# Exploring a minibinder for a bacterial NUDIX hydrolase

The target is a bacterial NUDIX hydrolase.

Target sequence: MSEVPPWFFRQAGVIPVRARGDDMEVALITSSGGKRWVIPKGVIDPGESARETAARETLEEAGVSGRLSPEPIGRYSYRKWGGTCEVDVFLLLVDDELATWMESGIRERRWLSPEAAARLVREPALKQLIAETRLDSV

Starting minibinder: MSEEEEEEEERLEKRLKVPLERAKLKEERLRRMESKEERERFKREQALAALYALKHMKEDEDEDDDDDKDALAELLAFVALTANE

Computed backbone of the complex, before any changes:
């Protein structure tokens, strides 16, 4: 079968943010195998919008919800499944944070300064998006 | 069974539970689709993605730990859950 489902390479993800006094923190989660720090993200299934995907994946993987930016704040890519996955990145101002959530048994969640979070993720474009993140972008 | 073996078995059970739970939520989304054509298209697209991911799993084995194995498990679980629908 030569058919590559193009939707399979399109993903949506979220930088979750919260205010901490005069500063801002962002949340990262571990990858499901625990070796990487990543943002919550997932494949945009047919029939679901990028924004819907972003909200759903963030609740499932990171246990947070709130006010999601109306449009992506940026995009980054990475290699997977023999191709290039493109991730539309939304900003989420967190209103609710669960102590346990669907994937809390296999993922850690950590709140970090934007600078610390940018150092932990691997993709250069994602580092830049995190470092440039501001609360008024929601 | 040693304490270390019990902990490993528990971690494996937790890892298998998540893809199945995600597949069940996806099945619920399928059931809420109004037309049979929409539902069949959704199932077909998921099966194609599962086939593609299975073909390319070997390419990803040498990379760092990531979510691709869980994504494949979710797709396969969804295909299995909807095989009778």

Every structure and outcome here comes from computation, not from measurement in an assay.

## E21Q/D65N/D68N

After E21Q/D65N/D68N, how well does the binder bind? Probably about as well as before, so the starting sequence remains the working design.

Each substitution turns an acid into a neutral amide. Q21 still rests against the target's M102, and loop position 65 had little contact to lose. N68, in helix 3, keeps the target's W81 but leaves its K80. These charges appear dispensable.

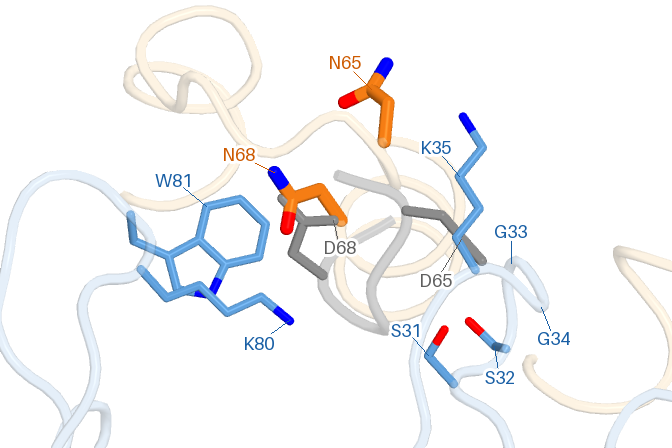
D68N and D65N with target residues including S31, K80 and W81; old side chains are gray, new ones orange and the target's blue. Each close-up shows one of several predicted models, with close polar atoms joined by dashes; the text goes by what most predictions agree on, which may be fewer bonds.

## E59I/D66N/D68E

Does E59I/D66N/D68E leave affinity intact? The prediction says yes, and the working design stands.

I59 finds no lasting partner. N66 preserves a backbone hydrogen bond to the target's S32, which a side-chain swap need not disturb, and settles against S32 and G33. E68 meets the target's K80 and W81 as the aspartate did.

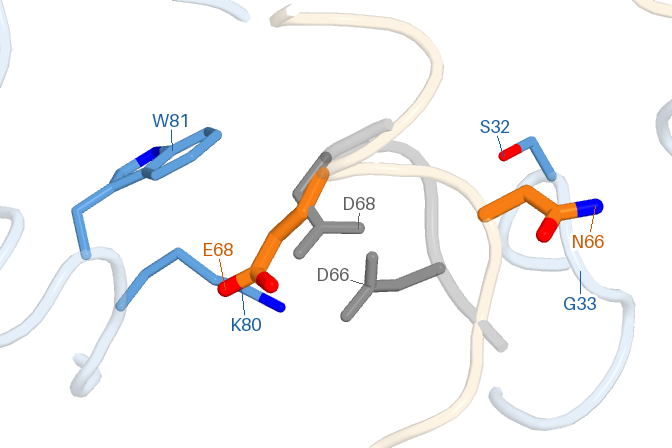
D66N and D68E with target S32, G33, K80 and W81, the old binder overlaid on the new pose.

## Q46E/D67Y/L75Q

Is Q46E/D67Y/L75Q a better binder than the working design? No, it is predicted to be poorer and is set aside.

In helix 2, Q46 hydrogen-bonds to the target's D45, whereas E46 confronts it with a like charge. Y67 trades hydrogen bonds to the target's S32 and a salt bridge to R107 for contact with W81. Polar Q75 nearly loses the target's F8, which leucine covered. Any of these could contribute.

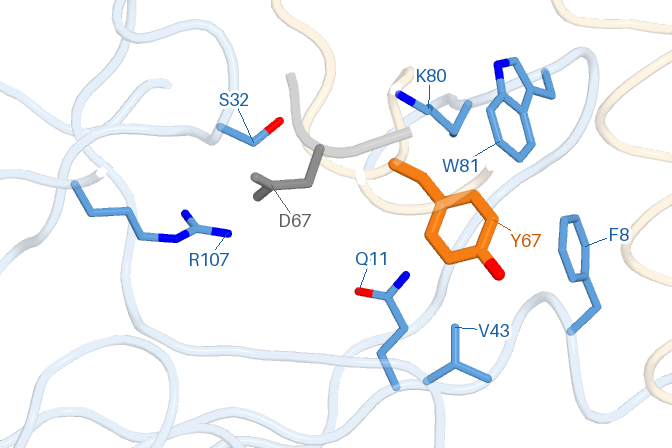
D67Y with target residues including S32, W81 and R107.

## E45L/A71E

Would swapping in E45L/A71E be an upgrade? Yes, a predicted upgrade, and it becomes the working design.

L45 gives up glutamate's hydrogen bond to the target's W7 but still lies against W7 and P46, nonpolar rings that plausibly suit leucine better. In helix 3, A71 only grazed the target's W81, while E71 reaches its K80 to form a salt bridge. The binder's F42 also gains contact with the target's P46. Neither substitution can claim the credit alone.

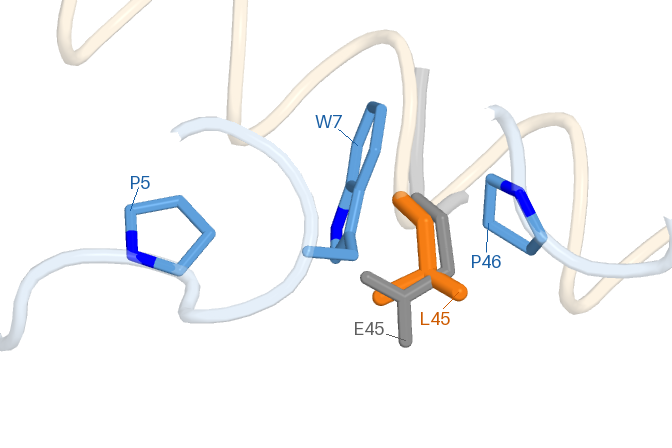
E45L with target P5, W7 and P46.

## D66Q/E71D

What outcome should we expect from D66Q/E71D? Likely comparable binding, so D66 and E71 stay.

Q66 touches the target's G33 as before. The shorter D71 still pairs with the target's K80 and also meets W81, suggesting that either acid serves. The binder's D67 loses its salt bridge to the target's R107 without evident cost.

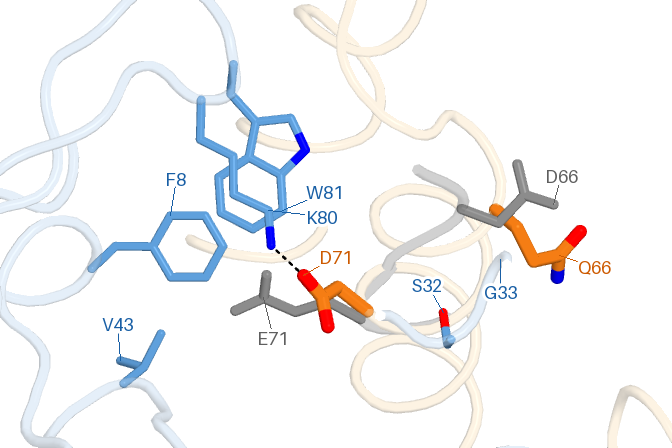
E71D and D66Q with target residues including G33, K80 and W81.

## L45V/K55G/H56D

How well does the binder do after L45V/K55G/H56D? Probably less well, and the mutant is dropped.

V45 still meets the target's W7 and P46, D56 still meets its W81, and position 55 has no stable partner either way. The binder's L75 loses the target's F8, but the contacts explain little else. Valine offers less surface, glycine can loosen a helix, and aspartate may be uncomfortable against tryptophan.

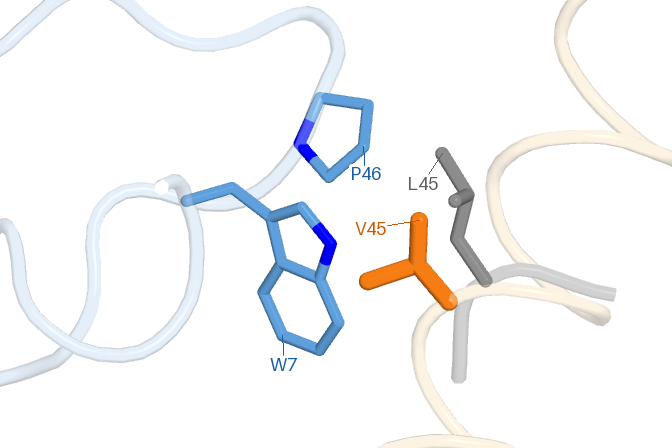
L45V with target W7 and P46.

## Q46M/D60Q/D68A

Does Q46M/D60Q/D68A leave affinity unchanged? No, predicted affinity increases, and this is the new working design.

M46 exchanges a hydrogen bond to the target's D45 for packing against W7 and P46, joining the binder's L45 on that nonpolar patch. Loop residue Q60 lies along the target's K80 instead of hydrogen-bonding to the W81 backbone. A68 gives up a salt bridge with K80 but keeps touching W81. Better nonpolar coverage may outweigh the lost polar bonds, though the effects cannot be separated.

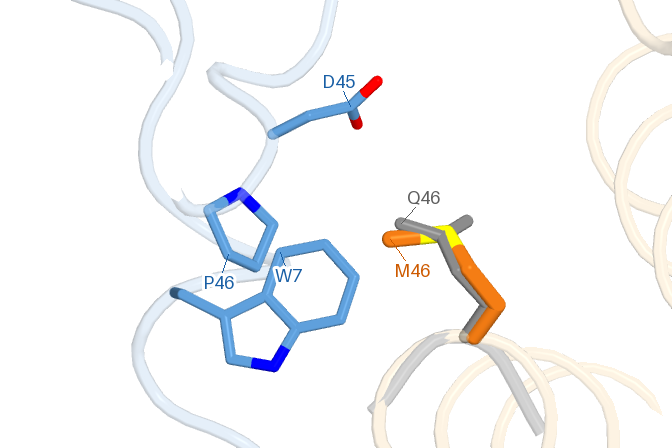
Q46M with target W7, D45 and P46.

## V18I/K55E

Does V18I/K55E make a better binder? No, the two are predicted to be on par, so it is not kept.

In helix 1, I18 sits against the target's E103 and I106 just as valine did, its extra carbon finding no new partner. Reversing the charge at 55 removes only a glancing contact with the target's S2.

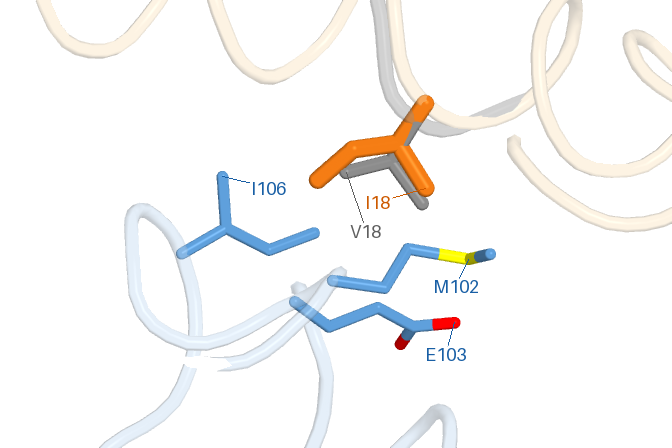
V18I with target M102, E103 and I106.

## K14H/H56L

Suppose we swap in K14H/H56L: is that an upgrade? No, it is a predicted downgrade, and we leave it behind.

Position 14 skims the target's G105 and I106 either way, and L56 still touches its W81. The losses lie elsewhere: the binder's Y52 leaves the target's P5, and its A53 and E71 leave F8. Histidine's flat ring may help seat helix 2, since both mutants replacing H56 fare worse, but each carries other substitutions.

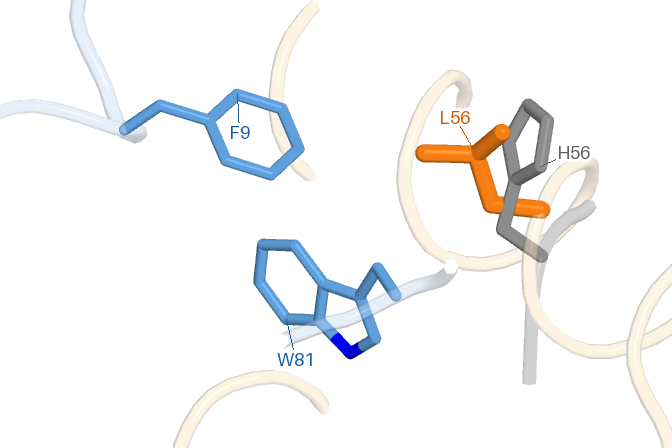
H56L with target F9 and W81.

## K55E/E59D

What is the expected effect of K55E/E59D? Binding is likely similar, and the working design holds.

E55 has no lasting contact, and D59 only brushes the target's W81 and G82. The binder's D62 gains salt bridges with the target's R36 and R122, perhaps too exposed to water to add much.

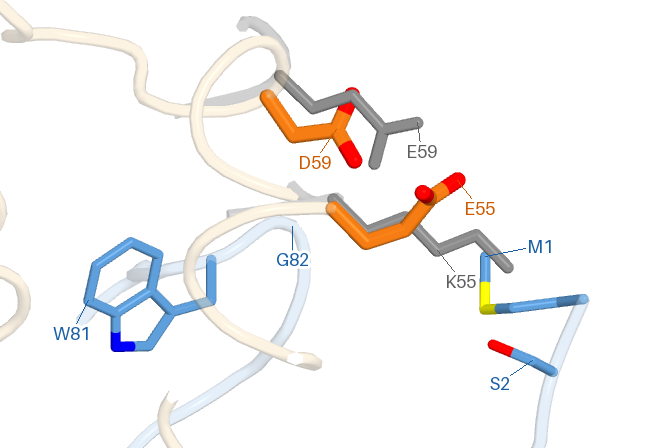
E59D and K55E with target M1, S2, W81 and G82.

## E21A/Y52F

With E21A/Y52F, how does binding fare? Probably much as before, so neither substitution is adopted.

A21 gives up a faint contact with the target's M102. Y52, in helix 2, nestles among the target's V4, P5, F8 and F9 and hydrogen-bonds to the W81 backbone. F52 loses that bond and P5, but keeps the others and packs against W81. The ring seems to matter more than the hydroxyl.

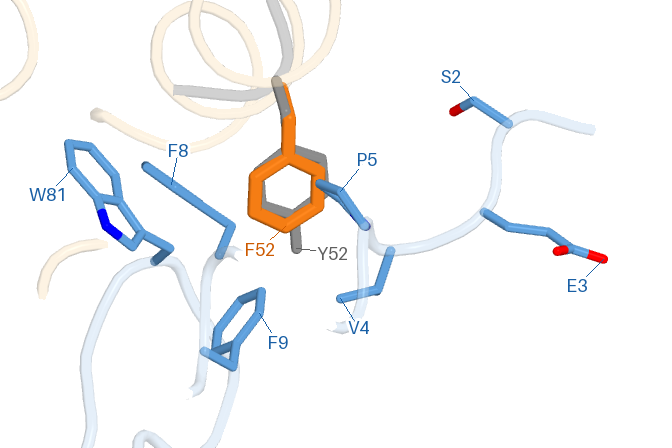
Y52F with target residues including V4, F8, F9 and W81.

## A49E/Y52N

Does affinity hold up under A49E/Y52N? No, predicted affinity drops, and the mutant is discarded.

A49 fits against the target's W7 and F8, while the larger, charged E49 meets F8 and W81 instead. N52 keeps only V4 and F8 of tyrosine's partners. The binder's A53 and E71 also lose F8. Polar side chains probably cover this aromatic surface poorly.

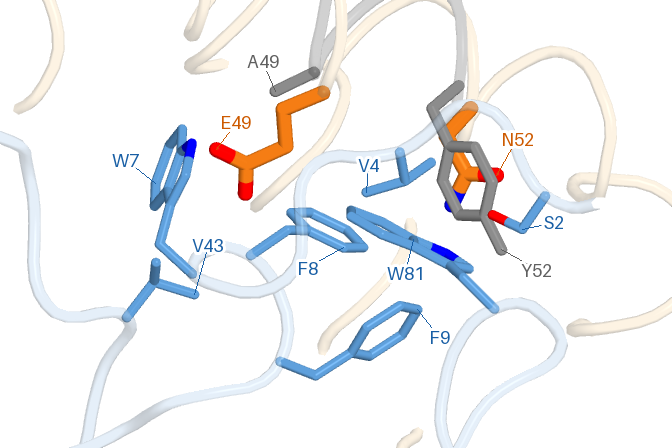
Y52N and A49E with target residues including V4, W7, F8, F9 and W81.

## L25V/D64Y

Does L25V/D64Y outdo the working design? No, they are predicted to be level, so nothing is carried forward.

The shorter V25 pulls back from the target's M102. Y64 leaves the target's K35 and only grazes R36, R79 and R122. New polar contacts, from the binder's D65 and D66 to the target's K80 and S31 respectively, may compensate.

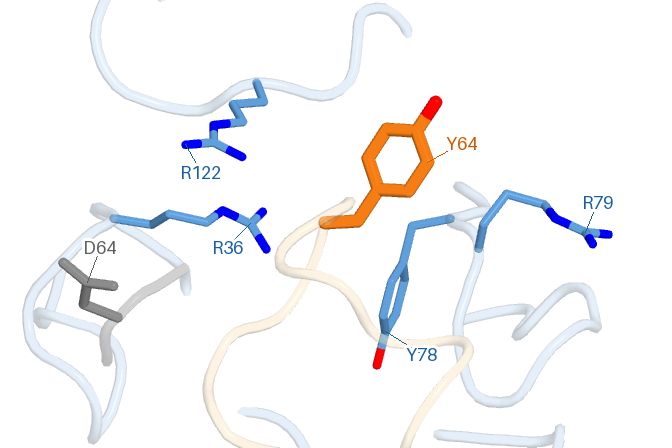
D64Y with target R36, Y78, R79 and R122, the old binder overlaid on the new pose.

## A49L/Y52R

Would A49L/Y52R upgrade binding? No, the predicted downgrade is large, and A49 and Y52 stay.

L49, like E49, leaves the target's W7 and meets F8 and W81. R52 hydrogen-bonds to the backbone of the target's W81 and G82 but abandons P5, F8 and F9. The binder's L45 and M46 both lose the target's P46. Bulk at 49 may displace the helix, and hydrogen bonds at 52 may be no substitute for a ring, though neither effect is isolated.

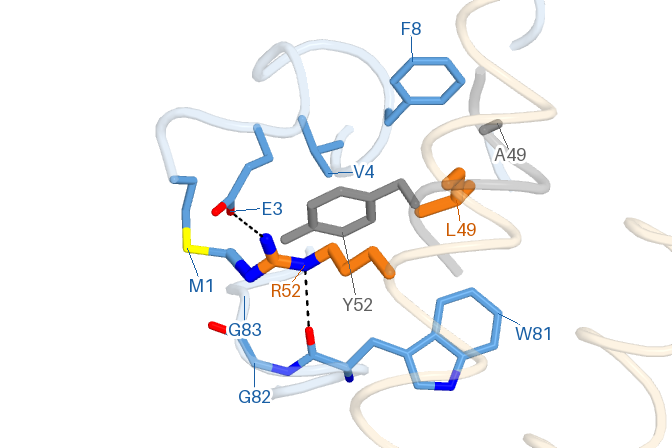
Y52R and A49L with target residues including V4, F8, W81 and G82.

## L51A/A53T/K55E

What should we expect of L51A/A53T/K55E? Likely comparable binding, leaving the working design in place.

T53 touches the target's F8 and W81 as alanine did, although the binder's Y52 loses F8. A51 just reaches the target's M1, and E55 rests against its S2. Contacts with this chain end appear to count for little.

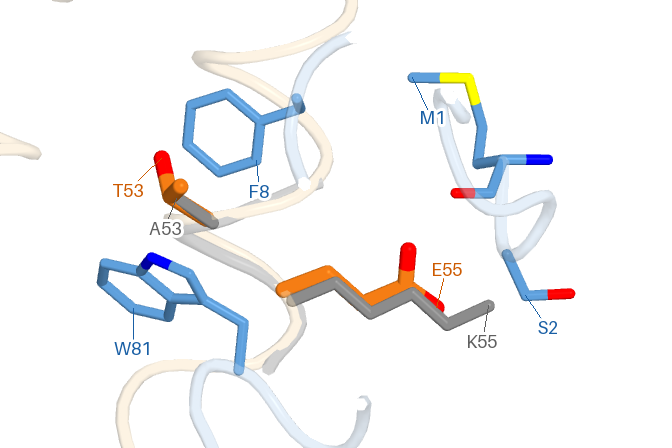
A53T and K55E with target M1, S2, F8 and W81.

## F42V/A53F/D67Q

How well does F42V/A53F/D67Q bind? Probably about as well as the working design, which is retained.

V42 nearly loses the target's P46, while F53 fits against its F8 and W81 despite the added bulk. Q67 surrenders the hydrogen bonds to the target's S32 and the salt bridge to R107. Either those bonds are dispensable or the larger ring at 53 offsets them, so their loss need not explain the earlier D67Y mutant's result.

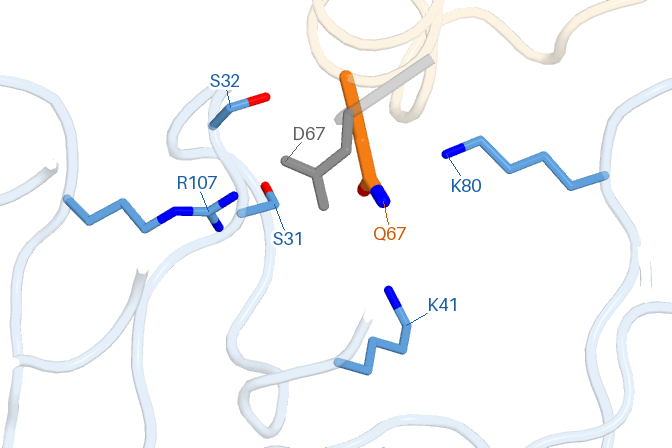
D67Q with target S31, S32, K41, K80 and R107.

## What the predictions favor

The best design carries E45L/Q46M/D60Q/D68A/A71E. It is predicted to bind better than the starting design, with a confidently modelled interface.

Final sequence: MSEEEEEEEERLEKRLKVPLERAKLKEERLRRMESKEERERFKRLMALAALYALKHMKEQEDEDDDDAKDELAELLAFVALTANE

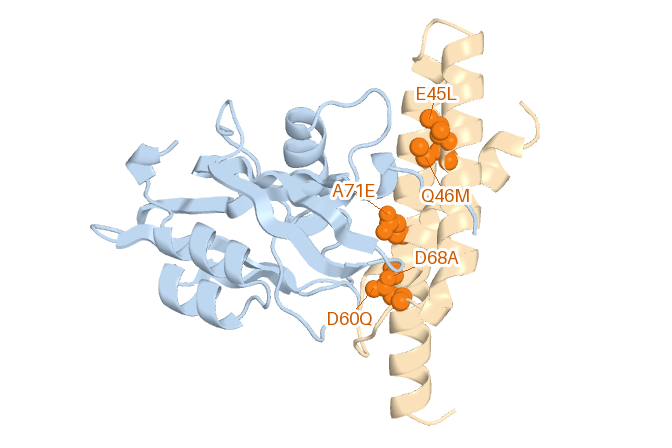
The final complex, with the target pale blue, the binder pale orange and side chains that differ from the start as orange spheres.

The predictions favor a nonpolar face on binder helix 2: leucine at 45 and methionine at 46 against the target's W7 and P46, a small alanine at 49, and tyrosine or phenylalanine at 52 among the target's V4, F8, F9 and W81. The binder's H56 and L75 look worth keeping against W81 and F8 respectively, while 53 accepts alanine, threonine or phenylalanine.

Near the target's K80 and W81, the favored combination is an acid at binder position 71, glutamine at 60 and alanine at 68. In helix 1, R22 and R29 form salt bridges with the target's acidic residues, though neither is tested by substitution. Binder positions 21, 59 and 64 to 66 tolerate change, as does glutamate at 55.

The choices to avoid, all inferred from combined substitutions, are a nonaromatic polar residue at 52, bulk at 49, an acid at 46 beside the target's D45, glycine within helix 2, and replacing H56 or L75.